The target is an HTH tetR-type domain-containing protein from Actinomycetes.

Target sequence: MSDPHRPRKRTASAGETPRRRRGPVPTHSRDDIAVAAITLTDNEGLAGLSMRAVAAALGTGAASLYRYVASRDELLALMTDHVMRELRPYPAGHDQWLDAMVEMSRRQLQLYRRHSWLVDVTQQSPALGPEALAWLDHCLQVLEPVTASGRAKFEAIAMATGVTTLFARSELASQPALPPIDSHAYPHVARAISADATPAPTDRDLFEDALRSLLVGLLS

Starting minibinder: SVKDMTLDEIKTKFIEAYKKYIRLKEKEAEEGSTPEIEKQIAEVYKELPKYFYGYSNKFVEELENNS

Predicted structure:
């Protein structure tokens, strides 16, 4: 009887908080890997993203990560699908499909602002998981009252997404200021730029105006 | 391959894939999930985003190149 069954459970030493783990220590989940990769990429850009860097952030070896994520492209897809969860809960309570669609697109724009790498990843590696499908399905639900074919609705949602990426890229890129405009050579440009108005108008939201015009034009 | 497709071709492919997805989800709800249904849904998860973002990207490219 020199070594009876010794339970792995032990009370803590006197005066200390008990240890809480007795079973096998869970390894990292795909969600843990996604969060670590997103955090790294938000801080350092895509150039800082590697399996080794993610493994270091998780305190594990790169070989262990390959059991969960087989490639960089799979990692990018996992990261993309994970950040798409930030679009939830989807907008509710709009009486009009157009207002709901504009809010959906603005949430998408804000997602691109929070994760500046996302626009590049969707262009280069467009394979996305269930969260992208859920968002698309909700857009189609929002358009249910619209009398249009499913093809026209798909086209409208895809074009709205395209416009949203244009706005995201414009905000991410440095844009040069317009040079001084010779009003004799370019009188119409000069007039448009120098429009003298009554006291400064309320802020215009070009993104919203563009989206509304696009969607009405495509779906009316 | 998507890069070589027209906007109309991409749109048609998306609609075909979406109809397949809906049929698979209905079958799963009625009959329960099977390995074959799960495999087909996984294939559609690759196709739907490919054609959706393929359309979005090509639409933007045509806007930027239109003169």
């Amino acid at each position: 009887m020199s070594d009876p069954h010794r339970p792995r459970k032990r009370t803590a030493s006197a005066g200390e908080t008990p240890r809480r783990r007795r079973g096998p220590v869970p390894t990292h989940s795909r969600d843990d890997i996604a969060v670590a990769a997103i955090t790294l990429t938000d801080n350092e850009g895509l150039a800082g993203l590697s399996m080794r860097a993610v493994a270091a952030a998780l305190g594990t070896g790169a070989a262990s990560l390959y059991r969960y994520v087989a490639s960089r492209d799979e990692l990018l897809a996992l990261m993309t699908d994970h950040v798409m969860r930030e679009l939830r809960p989807y907008p509710a309570g709009h009486d009009q499909w157009l207002d709901a669609m504009v809010e959906m697109s603005r949430r998408q724009l804000q997602l691109y602002r929070r994760h500046s790498w996302l626009v590049d990843v969707t262009q280069q590696s467009p394979a996305l998981g269930p969260e992208a499908l859920a968002w698309l399905d909700h857009c189609l639900q929002v358009l249910e009252p619209v009398t249009a074919s499913g093809r026209a609705k798909f086209e409208a949602i895809a074009m709205a997404t395209g416009v949203t990426t244009l706005f995201a890229r414009s905000e991410l890129a440095s844009q040069p200021a317009l040079p001084p405009i010779d009003s004799h050579a370019y009188p119409h440009v000069a007039r448009a730029i120098s429009a003298d108005a009554t006291p400064a108008p309320t802020d215009r939201d070009l993104f919203e105006d563009a989206l509304r015009s696009l969607l009405v034009g495509l779906l009316s | 391959s998507v890069k070589d497709m027209t906007l109309d071709e991409i749109k048609t492919k998306f609609i075909e894939a979406y109809k397949k997805y809906i049929r698979l989800k209905e079958k799963e709800a009625e009959e329960g999930s099977t390995p074959e249904i799960e495999k087909q849904i996984a294939e559609v998860y690759k196709e739907l985003p490919k054609y959706f973002y393929g359309y979005s990207n090509k639409f933007v490219e045509e806007l930027e190149n239109n003169s």

All structures here are modeled, so read every binding effect as a prediction, not a measurement.

## Candidate 1: Y45L/Y53R

For Y45L/Y53R, the prediction is impaired binding to the target. Two tyrosines on the binder's second helix give way to a smaller aliphatic side chain and a positively charged one. Neither the starting design nor this candidate docks reliably, so no contact explains the drop. The starting design remains the incumbent.

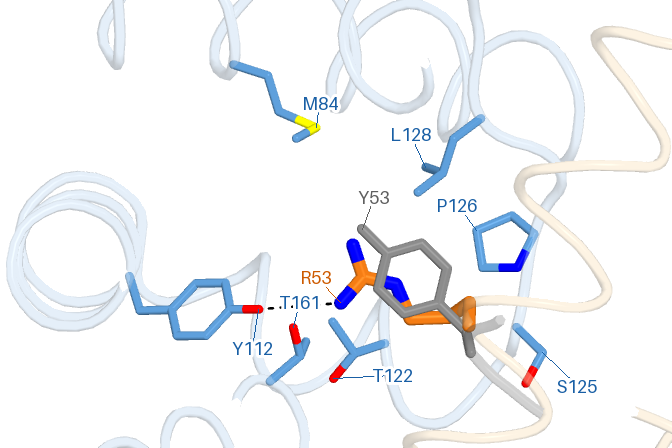
Y53R with target residues including Thr122, Pro126 and Leu128, showing the old side chain in gray, the new one in orange and the target's residues in blue. Dashes in these pictures mark polar contacts in a single prediction; some don't hold up in repeat predictions, and the text doesn't count them.

## Candidate 2: Y45F

Following Y45F, the binder is predicted to bind more weakly. This removes just one hydroxyl from helix 2 and keeps the ring. With the binding geometry uncertain before and after, I can't say what that hydroxyl contributes.

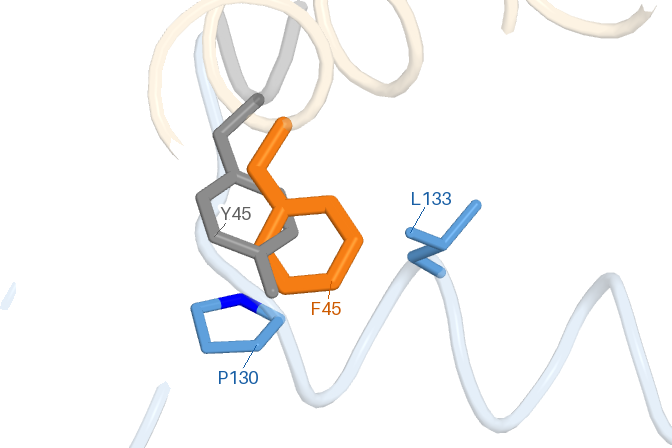
Y45F shown with target Pro130 and Leu133.

## Candidate 3: Y18L

With Y18L, the modeled grip on the target is worse. A large aromatic residue on helix 1 becomes a compact hydrophobe. Leucine generally suits helices, but on its own it yields no dependable binding mode here, and the incumbent stays.

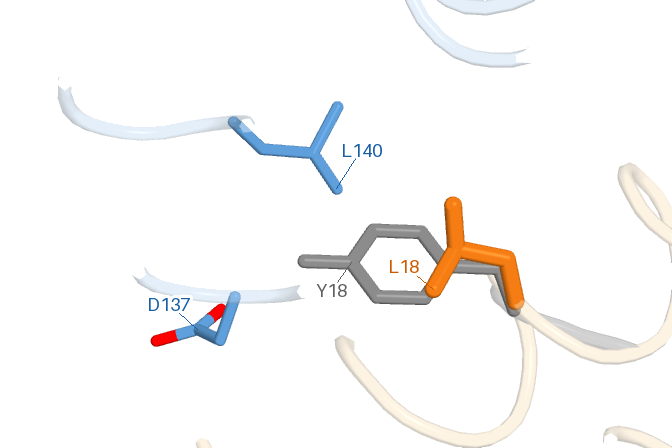
Y18L shown with target Asp137 and Leu140.

## Candidate 4: I15P/F52A/Y53F

The I15P/F52A/Y53F variant is expected to lose affinity for the target. Again there are no trustworthy contacts to inspect. On general grounds, proline could disrupt helix 1 because it lacks a backbone NH, while helix 2 loses a whole ring at position 52 and a hydroxyl at 53. Their effects can't be separated.

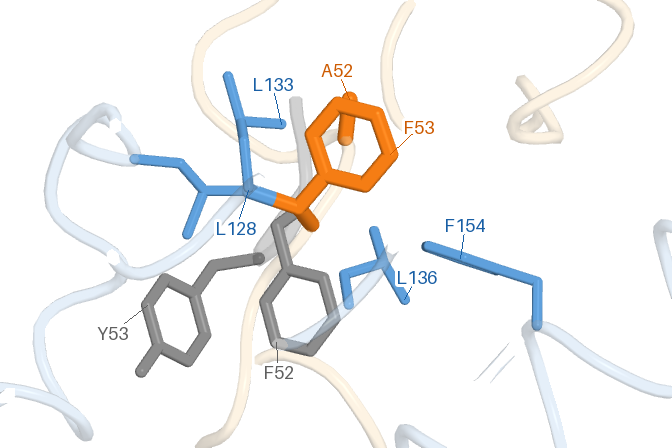
F52A/Y53F, with the old binder overlaid on the new pose, beside target Leu128, Leu133, Leu136 and Phe154.

## Candidate 5: Y21R/F52M/Y55Q

Set against the incumbent, Y21R/F52M/Y55Q is a weaker predicted binder. One ring on helix 1 and two on helix 2 become flexible side chains, and two of the replacements are polar. That plausibly leaves less surface for hydrophobic packing, though the placement is too uncertain to check.

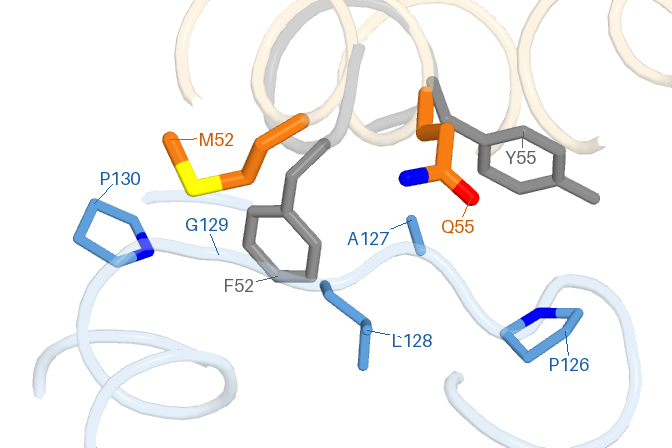
F52M/Y55Q, with the old binder overlaid on the new pose, beside target Pro126 through Pro130.

## Candidate 6: I15L/F52I

Modeling I15L/F52I gives impaired binding. Both positions, one on each helix, stay hydrophobic but change shape, with a branched side chain replacing the flat ring at 52. The binder still has no well-defined position on the target, so the cause remains open.

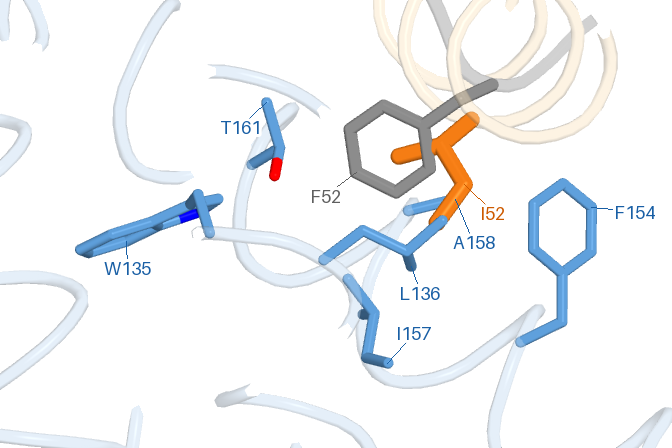
F52I with target residues including Trp135, Leu136, Ile157 and Ala158.

## Candidate 7: K11M/Y18L/Y55F

Following K11M/Y18L/Y55F, the binder is predicted to bind far more strongly, and it now adopts a credible pose. On helix 1, Met11 lies against target Arg151, Phe154 and Glu155, while binder Leu18 meets that same phenylalanine. On helix 2, Phe55 rests on target Glu155, Ala158 and Met159.

Methionine has much of lysine's reach without the charge, which probably suits a spot beside an arginine and an aromatic ring. Still, no single mutation can take the credit. Y18L was unfavorable alone, so either its effect depends on context or its partners outweigh it. All three mutations carry into the new incumbent.

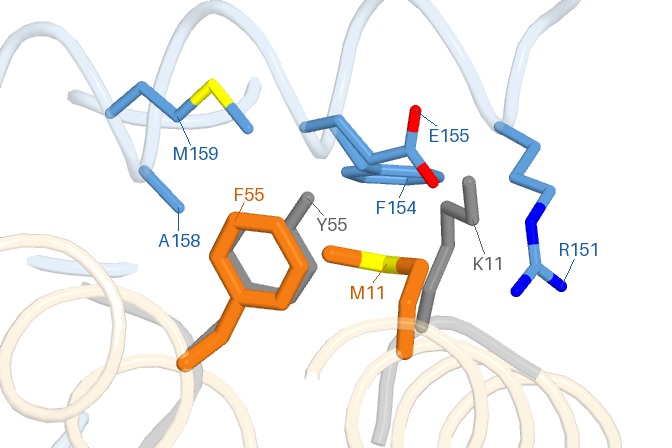
K11M/Y55F with target Arg151, Phe154, Glu155, Ala158 and Met159.

## Candidate 8: M11R/L18P/F59V

With M11R/L18P/F59V, the predicted grip is far worse, and the defined pose disappears. In the incumbent, Met11 and Leu18 share target Phe154, and binder Phe59 on helix 2 covers target Met159. There are three plausible problems: the new arginine may repel target Arg151, proline may kink helix 1, and valine may be too short to replace the ring.

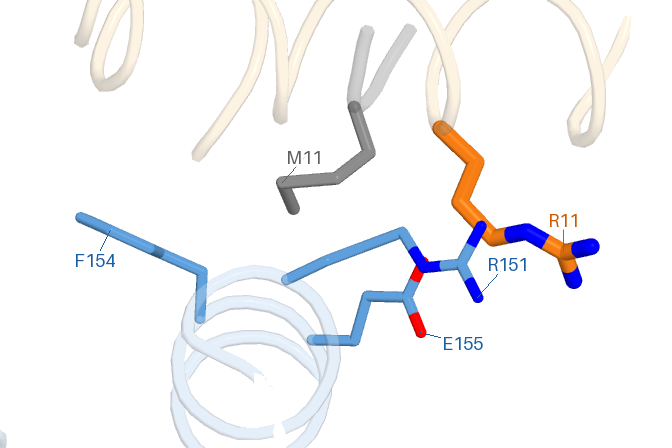
M11R shown with target Arg151, Phe154 and Glu155.

## Candidate 9: Y53T/L63V

The Y53T/L63V variant is expected to lose a great deal of affinity. Binder Tyr53 spans target Thr122 and the loop residues Pro126 and Leu128, whereas threonine reaches only Pro126. Binder Ser56 also loses its packing against target Ala158.

Farther along helix 2, position 63 only grazes target Leu166 as either leucine or valine. I therefore suspect the missing tyrosine ring, although the pair doesn't isolate it.

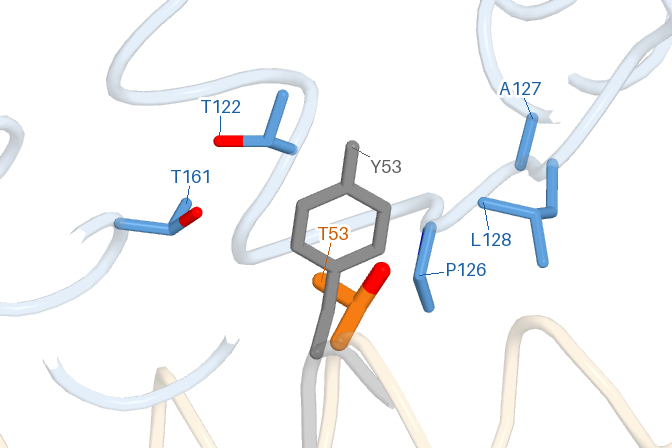
Y53T with target residues including Thr122, Pro126 and Leu128.

## Candidate 10: L18F/L48F/F55D

Compared with the incumbent, L18F/L48F/F55D is a much weaker binder in the model, with no reliable placement. Aspartate puts a negative charge where binder Phe55 lay against target Glu155, Ala158 and Met159, probably trading packing for repulsion. The new rings also add bulk where binder Leu18 met target Phe154 and binder Leu48 brushed target Leu128, so crowding could contribute.

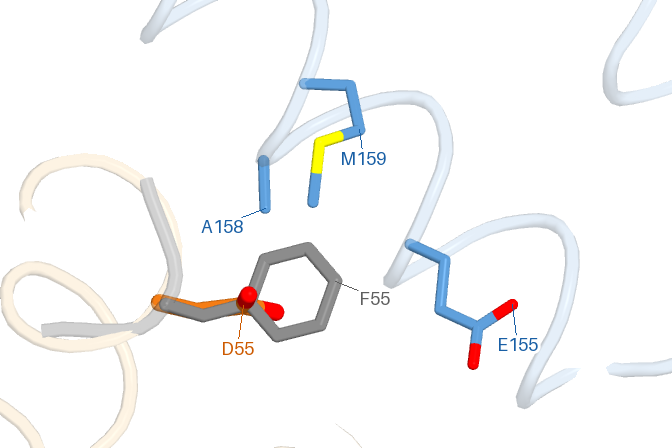
F55D shown with target Glu155, Ala158 and Met159.

## Candidate 11: D8W/M11K

The computed result for D8W/M11K is severely impaired binding, and the docking becomes uncertain. Asp8 on helix 1 holds target Arg151 through a salt bridge and a backbone hydrogen bond. Tryptophan can't supply that charge pairing, and restoring binder Lys11 puts a positive charge where methionine touched the same arginine. Together they likely spoil the electrostatics at this end of the interface.

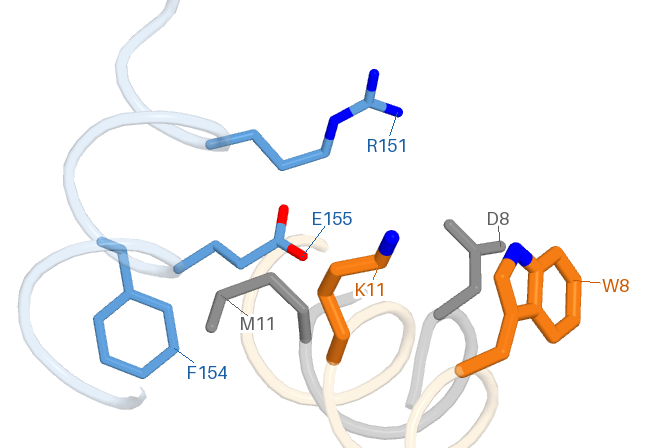
D8W/M11K shown with target Arg151, Phe154 and Glu155.

## Candidate 12: Y45R/F52L

Following Y45R/F52L, predicted binding is far weaker. Binder Phe52 sits in a hydrophobic patch formed by target Trp135, Leu136, Ile157 and Ala158. Leucine gives up those contacts and leans on target Leu128 instead. Binder position 45 goes from packing against target Gly129 to skimming Leu128.

New contacts appear elsewhere: binder Ile15 with target Phe154, binder Tyr53 with target Ser125, and a hydrogen bond from binder Asn57 to the backbone of target Gln123. They evidently don't compensate, and the vacated patch is my leading explanation.

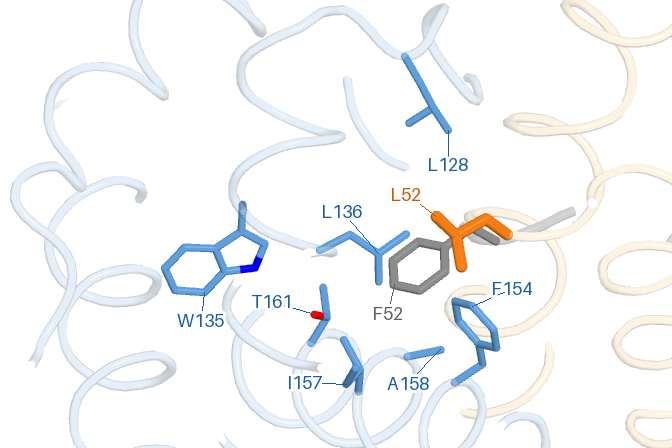
F52L with target residues including Leu128, Trp135, Leu136, Ile157 and Ala158.

## Candidate 13: P49S/F55Q/V60N

With P49S/F55Q/V60N, the binder is modeled to grip far worse and no longer settles convincingly. Three nonpolar contact residues on helix 2 turn polar at once. In the incumbent, Pro49 lies along the target loop from Pro126 to Leu128, Phe55 covers the area around target Ala158, and Val60 meets target Gly162 and Leu166. Burying polar groups on these largely nonpolar surfaces probably costs more than it returns, though the three mutations need not all be harmful.

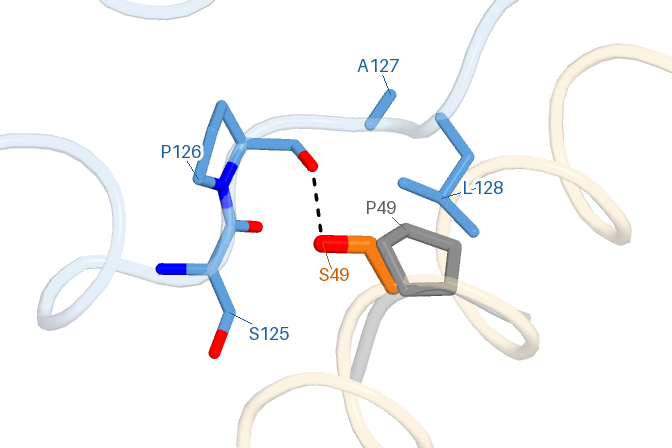
P49S shown with target Ser125 through Leu128.

## Candidate 14: Y45R/F55Y

The Y45R/F55Y variant is predicted to gain affinity and becomes the incumbent. The contacts don't explain why. Binder Tyr55, the starting residue, touches target Glu155, Ala158 and Met159 just as phenylalanine did. Binder Arg45 has no stable partner, whereas tyrosine touched target Gly129. Binder Ser56 even loses its packing against target Ala158 and its hydrogen bond to the backbone of target Gly162.

The comparison is still useful. Y45R appears both here and in candidate 12, which strengthens the suspicion that F52L drove that loss.

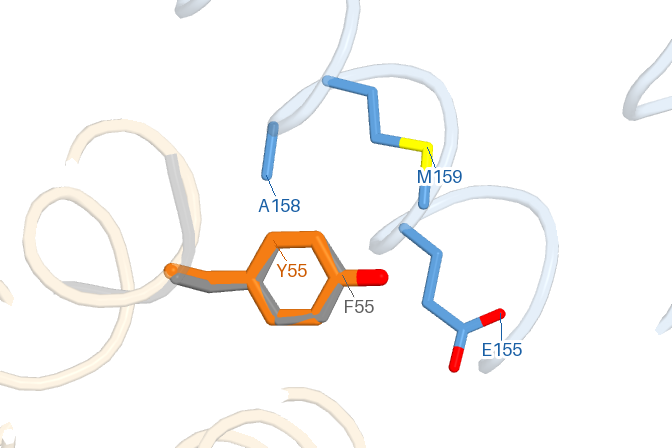
F55Y shown with target Glu155, Ala158 and Met159.

## Candidate 15: Y55I/V60S

Set against the incumbent, Y55I/V60S is a far weaker predicted binder and can't be placed with confidence. Isoleucine is hydrophobic but probably can't reproduce the broad face that binder Tyr55 presents to target Glu155, Ala158 and Met159. Serine also removes the nonpolar surface that binder Val60 sets against target Gly162. Either or both could be responsible.

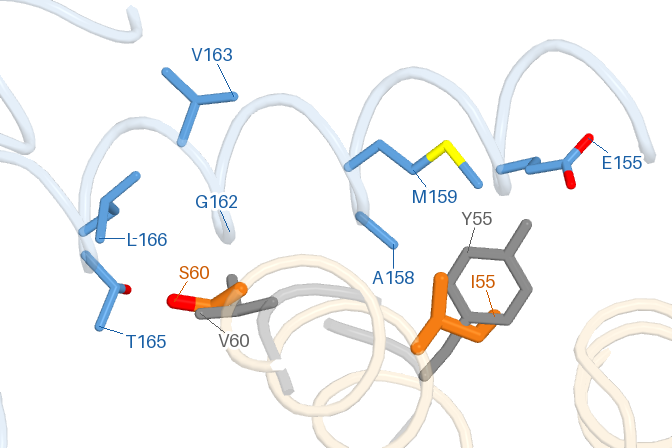
Y55I/V60S with target residues including Glu155, Ala158, Met159 and Gly162.

## Candidate 16: P49G

For P49G, the model gives greatly improved binding, and the mutation is kept. Binder Pro49 packed against target Pro126, Ala127 and Leu128, while glycine only brushes that loop. The added contacts are on helix 1, where binder Phe14, Ile15 and Tyr21 now meet target Leu136, Phe154 and Leu133, respectively.

Since this is a single mutation, the credit is clear, but the mechanism is an inference. Removing a proline from within helix 2 may relieve backbone strain, and losing its ring may let the whole binder seat more closely.

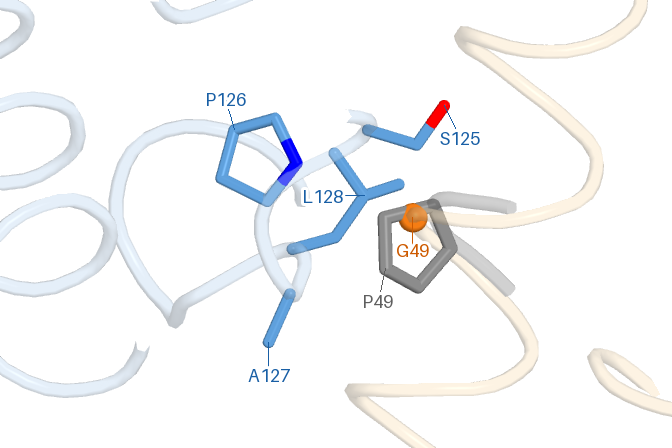
P49G shown with target Ser125, Pro126, Ala127 and Leu128.

## The final design and what the predictions favor

Candidate 16 is the best overall, with far stronger predicted binding than the start and a confidently modeled interface. Its net mutations are K11M/Y18L/Y45R/P49G.

Final sequence: SVKDMTLDEIMTKFIEALKKYIRLKEKEAEEGSTPEIEKQIAEVRKELGKYFYGYSNKFVEELENNS

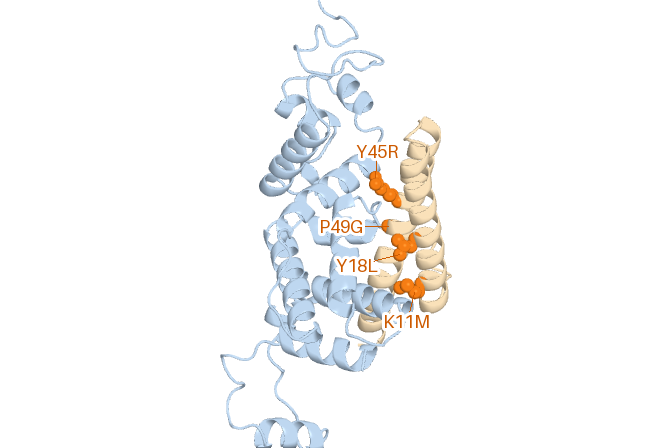
The final complex, with the target in pale blue, the binder in pale orange and side chains that differ from the start as orange spheres.

The predictions favor an aromatic face on binder helix 2. Phe52 fills the patch around target Trp135 and Ile157, and Tyr53 spans target Thr122 and the following loop. Tyrosine or phenylalanine at 55 covers target Ala158 and Met159, with binder Phe59 and Val60 extending the nonpolar surface. Position 49 does better as glycine than as proline. In the final model, binder Ser56 and Asn57 add hydrogen bonds to the target backbone, and binder Arg45 pairs backbone to backbone with target Leu128.

On helix 1, the favored arrangement is hydrophobic Met11, Phe14, Ile15 and Leu18 around target Phe154. Next to them, the binder's acidic Asp8 and hydrogen-bonding Thr12 engage target Arg151.

The predictions argue against smaller or nonaromatic side chains at binder positions 52, 53, 55 and 59, polar ones at 60, positive charge at 11, loss of the acid at 8, and proline inside either helix. Most of those warnings come from combined mutations, so the overall pattern is firmer than the verdict on any one position.